Biochemist: The target is the bacterial bifunctional protein PyrR, and the binder is a nanobody aimed at its N-terminal strand and helix and a neighboring strand near the C-terminus.

Target: MENKILSSVQIKKILEKLSDQVIKEMGDNIVVIGIKRRGAILAKRIKAILDKKTSHSIDSGSLDITLYRDDFSAIGSHPVVSGSELMFDIDDRKILLVDDVLYTGRTVRAAIDQIIDYGRPRLIRLFVLVDRTNCRELPIQPDYTGIRTIVGKNQVVEVRLKEVDGTEDVVIKQKK

Starting nanobody: EVQLVESGGGLVQAGGSLRLSCVASGITIADDIMAWYRQPPGNERDWVATILDEDTNYADSVKGRFTVSRDNAKNTLYLQMNSLEPEDTATYYCWDNEGDIWGQGTLVTVSS

Computed backbone of the complex, before any changes:
């Protein structure tokens, strides 16, 4: 059994409202960085909205934190090739970090570690589409939230995005 | 002080209807994501319905029977519950997403 708690129309409205709030609070001299996979898709959408609202091109990029965490002991010999795409200088920049679901906070910690390895941003603010409020294992909170949820111990939250999933919604479903 | 206050619960026979109200104070709910949750006796809170502007979503178990709406002038969220069944018995909670604020709940009991 799955219950759709957000539709595609509602996701779009959330990202529009977020973009207005981001411009008001962070200005339009920002960088949008998404955590792969679905955070990166959301970041691209947010960039497109910001480009329209500000009438110029906002820098955006993506992070692949899976390979980064697994290879810490081999970093000295790690190839230059990574799944992360940051084609701009992040020093003294205001970063909007984007992910789909905030669960334990461990993914966000890894992303922040990777960003700090690339440079010294002025600040990092976190947006998540879904905050599972009862699941934190680290002292990490989002600065911007799409929807907050409380889910049971036998339930999971999934964000599905058309670009990678073929359908688009946020669902709560039973865990097996 | 931000508050959500639910009302309209009570005892109703199966097949009956109830309308729940959730009056917000200290915040304006017009642009917020609002939701109804319910907690059946001895169970966890379950999501029931979500509203953002005019767009609504419902749990499969209530779809076609329940309608969420809001009156922005009264700063009030509603849940119209029709064709009530004994399994709809629960404490119903209003919830504001932006503030992460819960109401106190209102008990609905559906007798067979």
């Amino acid at each position: 059994m799955e219950n759709k708690i957000l539709s595609s129309v509602q996701i779009k409205k959330i990202l529009e409202k977020l973009s207005d709030q981001v411009i008001k609070e962070m200005g339009d001299n920002i960088v949008v960085i998404g955590i792969k996979r679905r955070g990166a898709i959301l970041a691209k959408r947010i960039k497109a909205i910001l480009d329209k609202k500000t009438s110029h091109s906002i820098d955006s990029g993506s992070l692949d934190i899976t390979l980064y965490r697994d290879d810490f002991s081999a970093i000295g010999s790690h190839p230059v090739v990574s799944g992360s795409e940051l084609m701009f200088d992040i020093d003294d920049r205001k970063i909007l970090l984007v992910d789909d679901v905030l669960y334990t906070g461990r993914t966000v910690r890894a992303a922040i570690d990777q960003i700090i390895d690339y440079g010294r941003p002025r600040l990092i603010r976190l947006f998540v589409l879904v905050d599972r409020t009862n699941c934190r294992e680290l002292p990490i909170q989002p600065d911007y939230t799409g929807i907050r949820t409380i889910v049971g111990k036998n339930q999971v939250v999934e964000v599905r995005l058309k670009e990678v999933d073929g359908t688009e919604d946020v669902v709560i479903k039973q865990k097996k | 002080e931000v508050q959500l206050v639910e009302s309209g619960g009570g005892l109703v026979q199966a097949g009956g209807s109830l309308r729940l109200s959730c009056v917000a104070s200290g915040i304006t709910i017009a642009d917020d994501i609002m939701a109804w949750y319910r907690q059946p006796p001895g169970n966890e809170r379950d999501w029931v319905a979500t509203i953002l502007d005019e767009d609504t979503n419902y749990a499969d178990s209530v779809k076609g029977r329940f309608t969420v709406s809001r009156d922005n002038a009264k700063n009030t969220l509603y849940l119209q519950m029709n064709s009530l069944e004994p399994e709809d018995t629960a404490t119903y909670y209003c919830w504001d997403n932006e503030g992460d604020i819960w109401g106190q709940g209102t008990l609905v009991t559906v007798s067979s």

How do they meet?

Structural biologist: All structures and binding effects here are computed, not measured, and may be mistaken. Numbering runs sequentially along each chain, without an antibody scheme. The binder's CDR2 faces target Gln10 and Lys13 on the helix, CDR3 follows target Gly146 to Arg148, and framework Trp47 covers target Asn3 to Ile5.

Biochemist: What does Ala59Tyr do in the binder's CDR2?

Structural biologist: It scores below the starting design. Alanine only grazes target Asn3, and with tyrosine the nanobody cannot be placed reliably. The ring may be an awkward fit there.

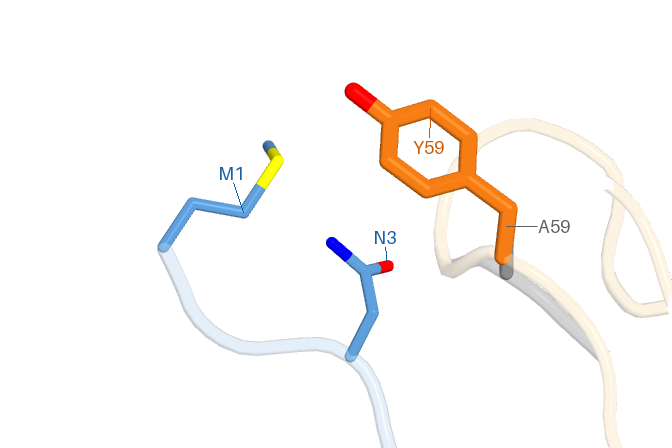
Ala59Tyr beside target Met1 and Asn3, with the old side chain gray, the new one orange and target residues blue. Here and below, any dashes link polar atoms that lie close in one sampled model; the description keeps to bonds found in a majority of the models.

Biochemist: And Gly99Lys in CDR3?

Structural biologist: Predicted binding is greatly improved, making this candidate the parent for further mutations. Lysine, like glycine, hardly reaches target Arg148, so the benefit may be indirect, perhaps a less flexible loop. Binder Tyr37 gains packing and a backbone hydrogen bond at target Ile150, and binder Trp95 meets target Thr149, although binder Asn97 loses its bond to target Gly146.

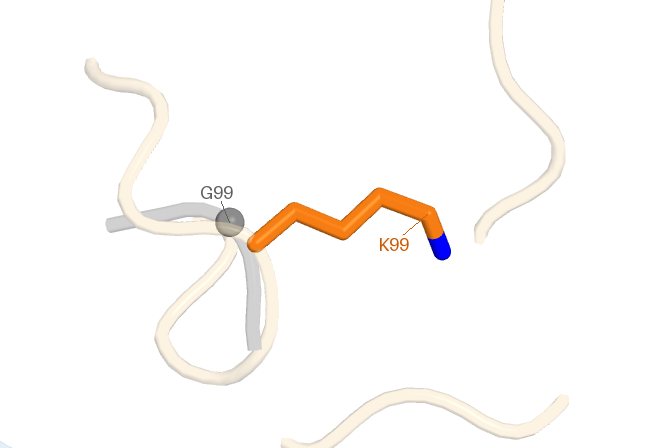
Gly99Lys, with no target residue near enough to draw.

Biochemist: What about Asn97Trp/Glu98Ser/Asp100Tyr in the same loop?

Structural biologist: That scores far below the parent. Asn97 hydrogen-bonds to the backbone of target Arg148, while Glu98 and Asp100 form salt bridges with target Lys17 and Arg148. Replacing all three side chains leaves no dependable binding arrangement, though no single mutation can be blamed.

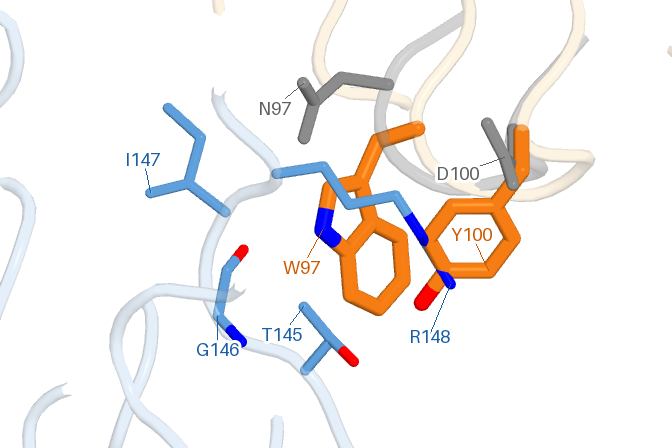
Asn97Trp and Asp100Tyr laid onto the parent's pose, with target Thr145, Gly146, Ile147 and Arg148.

Biochemist: How does Leu52Arg fare in CDR2?

Structural biologist: Predicted binding is essentially unchanged, so leucine stays. It rests against target Gln10 and Lys13, whereas arginine lies on target Ile14. Binder Trp95 picks up target Thr133, but binder Asp31, Ile33 and Asp53 lose helix contacts, so gains and losses may cancel.

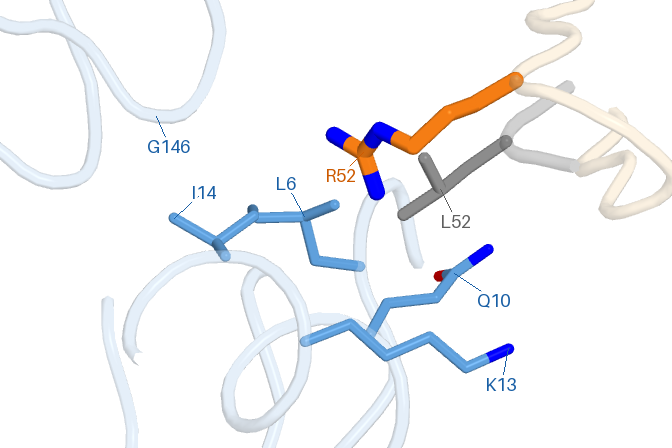
Leu52Arg among target Leu6, Gln10, Lys13, Ile14 and Gly146.

Biochemist: What happens with Asp100Pro in CDR3?

Structural biologist: It scores above the parent and replaces it. Proline gives up the salt bridge to target Arg148 but still lies against that residue. Binder Asn97 regains its bond to the backbone of target Gly146, binder Tyr37 switches from target Ile150 to Thr149, and binder Trp95 leaves Thr149. Proline's constrained backbone may hold the loop in a shape suited to the strand.

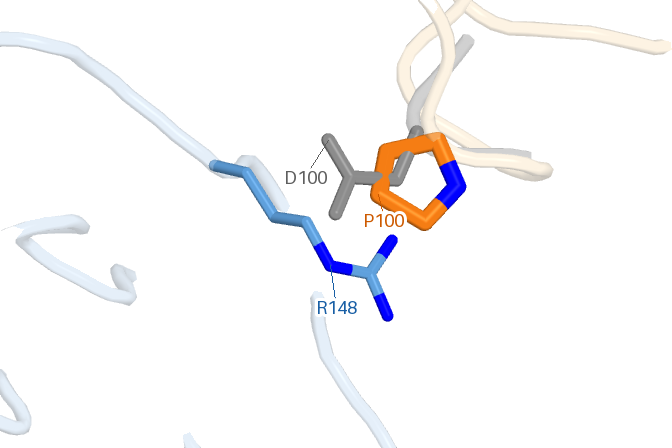
Asp100Pro next to target Arg148.

Biochemist: And Ile33Gln/Leu52Gln/Asn57Asp, across CDR1 and CDR2?

Structural biologist: Predicted binding is sharply reduced, and the placement becomes uncertain. In the parent, Ile33 touches target Ile14, Leu52 covers target Gln10 and Lys13, and Asn57 hydrogen-bonds to target Gln10 and the Ile5 backbone. Losing two hydrophobic side chains could hurt, as could losing asparagine's hydrogen-bond donor.

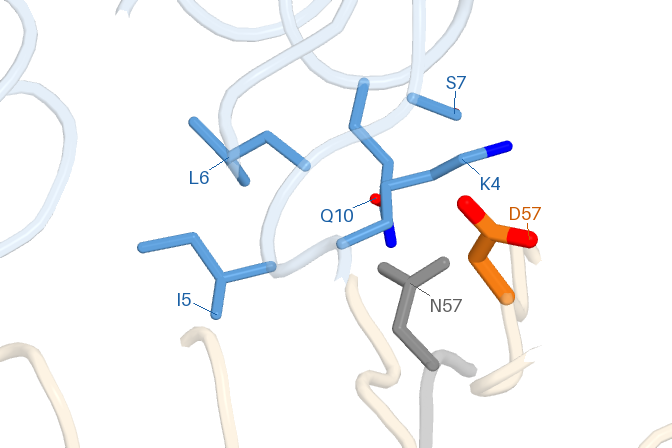
Asn57Asp with target Lys4, Ile5, Leu6, Ser7 and Gln10.

Biochemist: What does Asp53Trp give in CDR2?

Structural biologist: A candidate that scores below the parent. Tryptophan spreads over target Lys13, Ile14 and Lys17 but sacrifices aspartate's salt bridge to Lys13. Binder Asp55 also loses its backbone bond to target Gln10, and binder Asn57 its packing against target Ile5. The added surface apparently does not repay those losses.

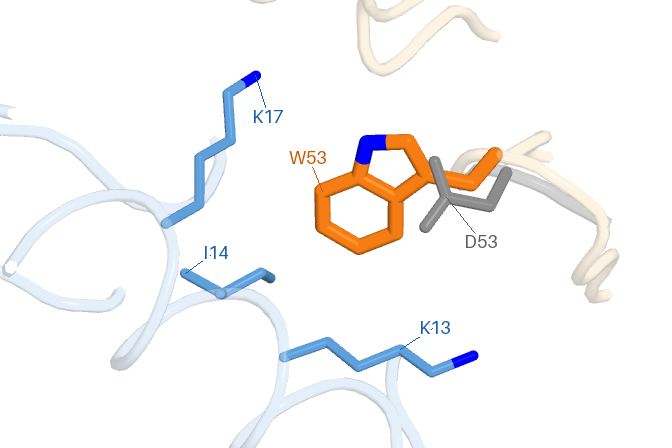
Asp53Trp facing target Lys13, Ile14 and Lys17.

Biochemist: How about Ile33Leu/Trp95Tyr/Pro100Gln, in CDR1 and CDR3?

Structural biologist: It scores about level with the parent and is not kept. Residue 33 shifts from target Ile14 to Ile147, another hydrophobic partner. Tyr95 lacks tryptophan's packing and hydrogen bond at target Arg148, while Gln100 keeps proline's contact there. The contacts don't explain why that loss is tolerated.

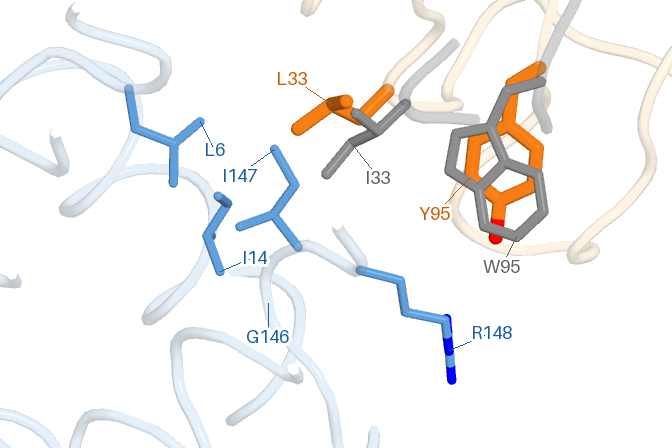
Ile33Leu and Trp95Tyr with target Leu6, Ile14, Gly146, Ile147 and Arg148.

Biochemist: And Asp53Glu?

Structural biologist: Predicted binding is much the same, and the parent stands. Either acid forms a salt bridge with target Lys13, whose flexible side chain probably accommodates the extra length.

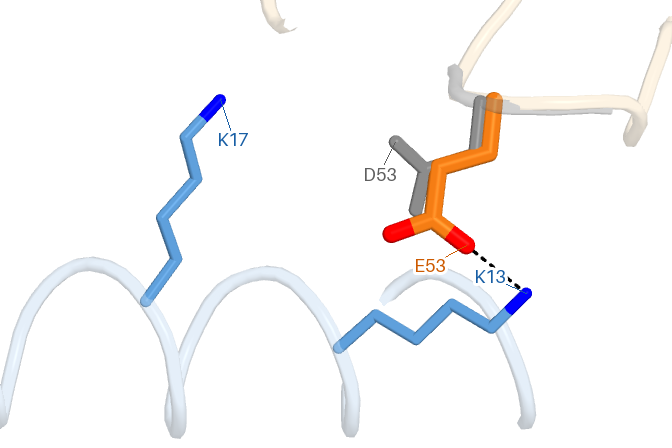
Asp53Glu near target Lys13 and Lys17.

Biochemist: What comes of Ile33Ala/Leu52Tyr/Asn97Ser, one in each CDR?

Structural biologist: This candidate falls far below the parent, without a trustworthy pose. Alanine trims the side chain touching target Ile14, tyrosine adds bulk by target Gln10 and Lys13, and serine may be too short to bond to both target Gly146 and Arg148. Any of these could contribute.

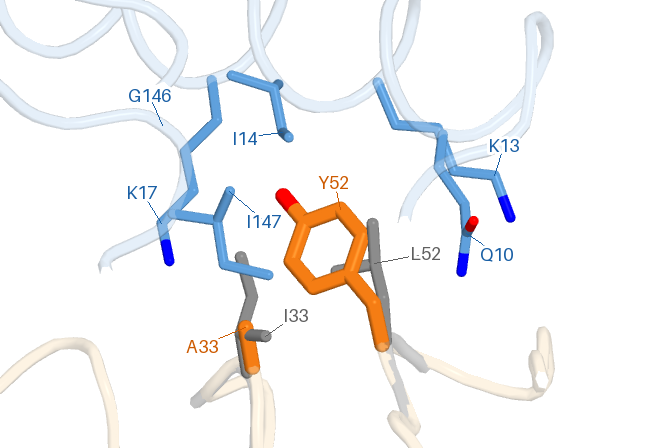
Leu52Tyr and Ile33Ala with target Gln10, Lys13, Ile14, Lys17, Gly146 and Ile147.

Biochemist: And Asp55Tyr/Ala59Tyr/Asn97Gln, in CDR2 and CDR3?

Structural biologist: Predicted binding is greatly reduced. Tyr55 lies across target Val9, Gln10 and Lys13 but forfeits the Lys13 salt bridge, and Tyr59 settles against target Asn3. Gln97 keeps the bonds to target Arg148 but loses the one to Gly146. The extra aromatic packing seems not to compensate, though the individual effects cannot be separated.

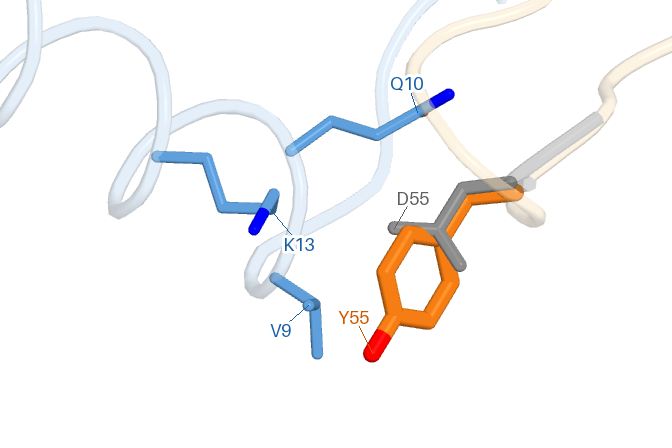
Asp55Tyr beside target Val9, Gln10 and Lys13.

Biochemist: What does Ala59Ser do?

Structural biologist: It leaves predicted binding about unchanged, so alanine remains. Serine turns a glancing contact with target Asn3 into a hydrogen bond, which may merely replace bonds to water.

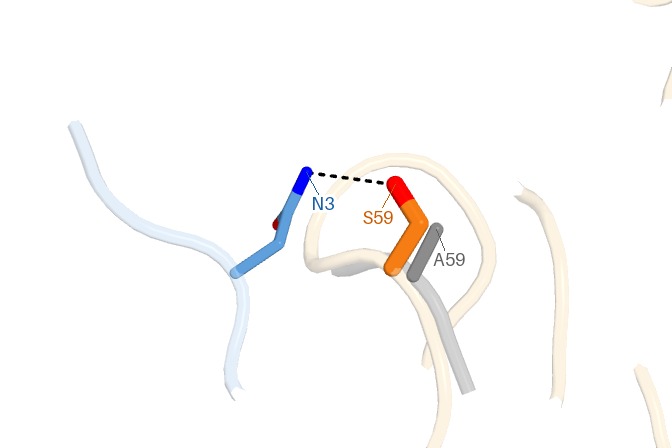
Ala59Ser next to target Asn3.

Biochemist: How does Asn97Phe fare?

Structural biologist: It scores far below the parent, and no convincing complex emerges. Asparagine's amide bonds to the backbone of target Gly146 and Arg148, which a bulky phenyl ring cannot do. This mutation isolates position 97, suggesting that its replacement also hurts the earlier combinations that alter it.

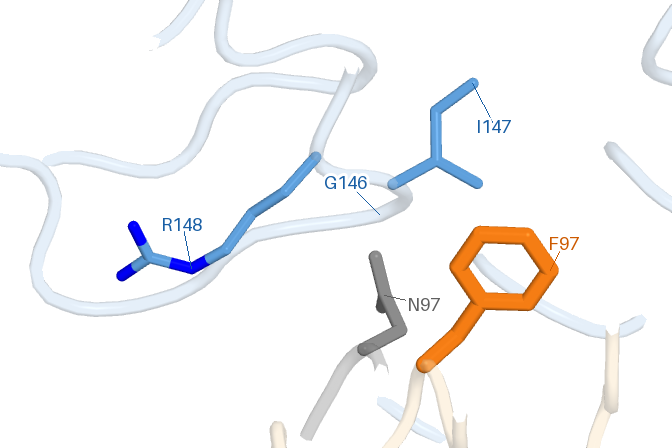
Asn97Phe with target Gly146, Ile147 and Arg148.

Biochemist: And Asp55Thr?

Structural biologist: The candidate roughly ties with the parent, which stays. Threonine still touches and hydrogen-bonds to target Gln10 but has no salt bridge to target Lys13, so that charge pair looks dispensable.

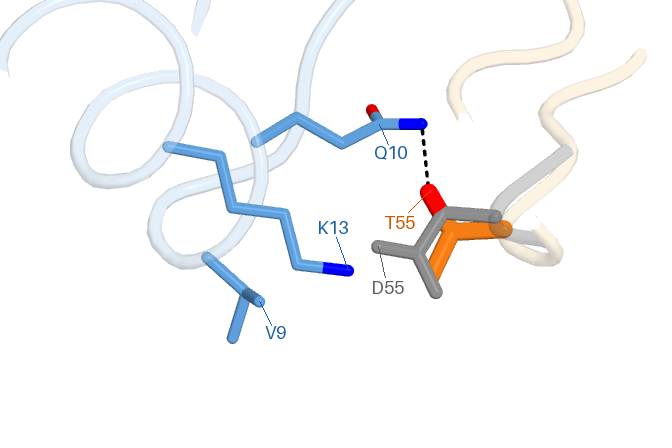
Asp55Thr near target Val9, Gln10 and Lys13.

Biochemist: What about Ile33Leu/Asp53Ser/Asp55Glu?

Structural biologist: Predicted binding is improved, and this becomes the parent. Leu33 trades target Ile14 for Ile147, and Ser53 replaces the salt bridge to target Lys13 with a hydrogen bond and packing. Glu55 also gives up Lys13, but keeps target Gln10 and adds a hydrogen bond to target Ser7. Its longer reach may help, but the credit belongs to the set.

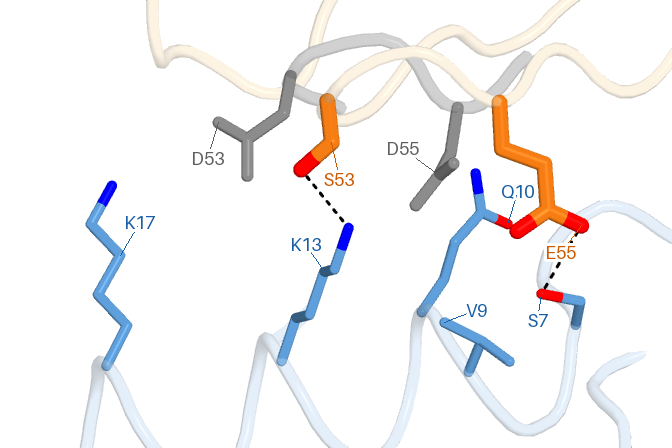
Asp55Glu and Asp53Ser with target Ser7, Val9, Gln10, Lys13 and Lys17.

Biochemist: And Asp31Tyr in CDR1?

Structural biologist: It scores about even with the parent and is not carried forward. Aspartate only brushes target Lys17, and tyrosine finds no consistent partner, suggesting a peripheral position.

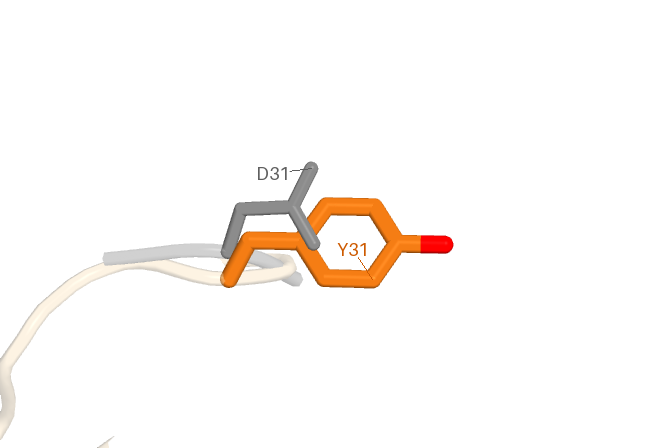
Asp31Tyr, with no target residue close enough to show.

Biochemist: Which design is best overall?

Structural biologist: The one carrying Ile33Leu/Asp53Ser/Asp55Glu/Gly99Lys/Asp100Pro. It scores far above the start, and its interface is confidently predicted.

Final nanobody: EVQLVESGGGLVQAGGSLRLSCVASGITIADDLMAWYRQPPGNERDWVATILSEETNYADSVKGRFTVSRDNAKNTLYLQMNSLEPEDTATYYCWDNEKPIWGQGTLVTVSS

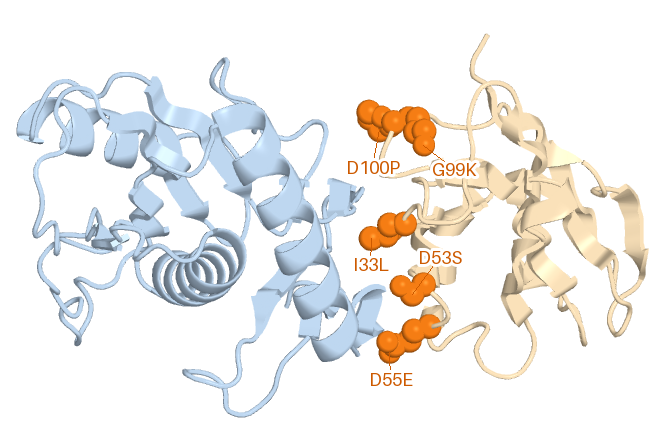
The whole final complex, with the target pale blue, the binder pale orange and side chains that differ from the start as orange spheres.

Biochemist: So what does this target want from a binder?

Structural biologist: The predictions favor a CDR3 matched to the backbone of target Gly146 to Arg148. Binder Asn97 supplies the compact amide, while Lys99 and Pro100 probably help through loop shape, and Glu98 pairs with target Lys17.

They also favor aliphatic side chains at binder 33 and 52, against target Ile147 and Ile14, although arginine is tolerated at 52. Polar residues suit binder 53, 55 and 57, bonding to target Lys13, Ser7, Gln10 and the Ile5 backbone without needing a salt bridge to Lys13. Framework Trp47 and Trp102 cover target Ile5 and Ile150, though no mutation tests them.

The predictions argue against replacing binder Asn97, putting large aromatics at 53 or 59, or making 33 and 52 polar while putting an acid at 57. Here, preserving well-placed hydrogen bonds appears more valuable than adding bulk.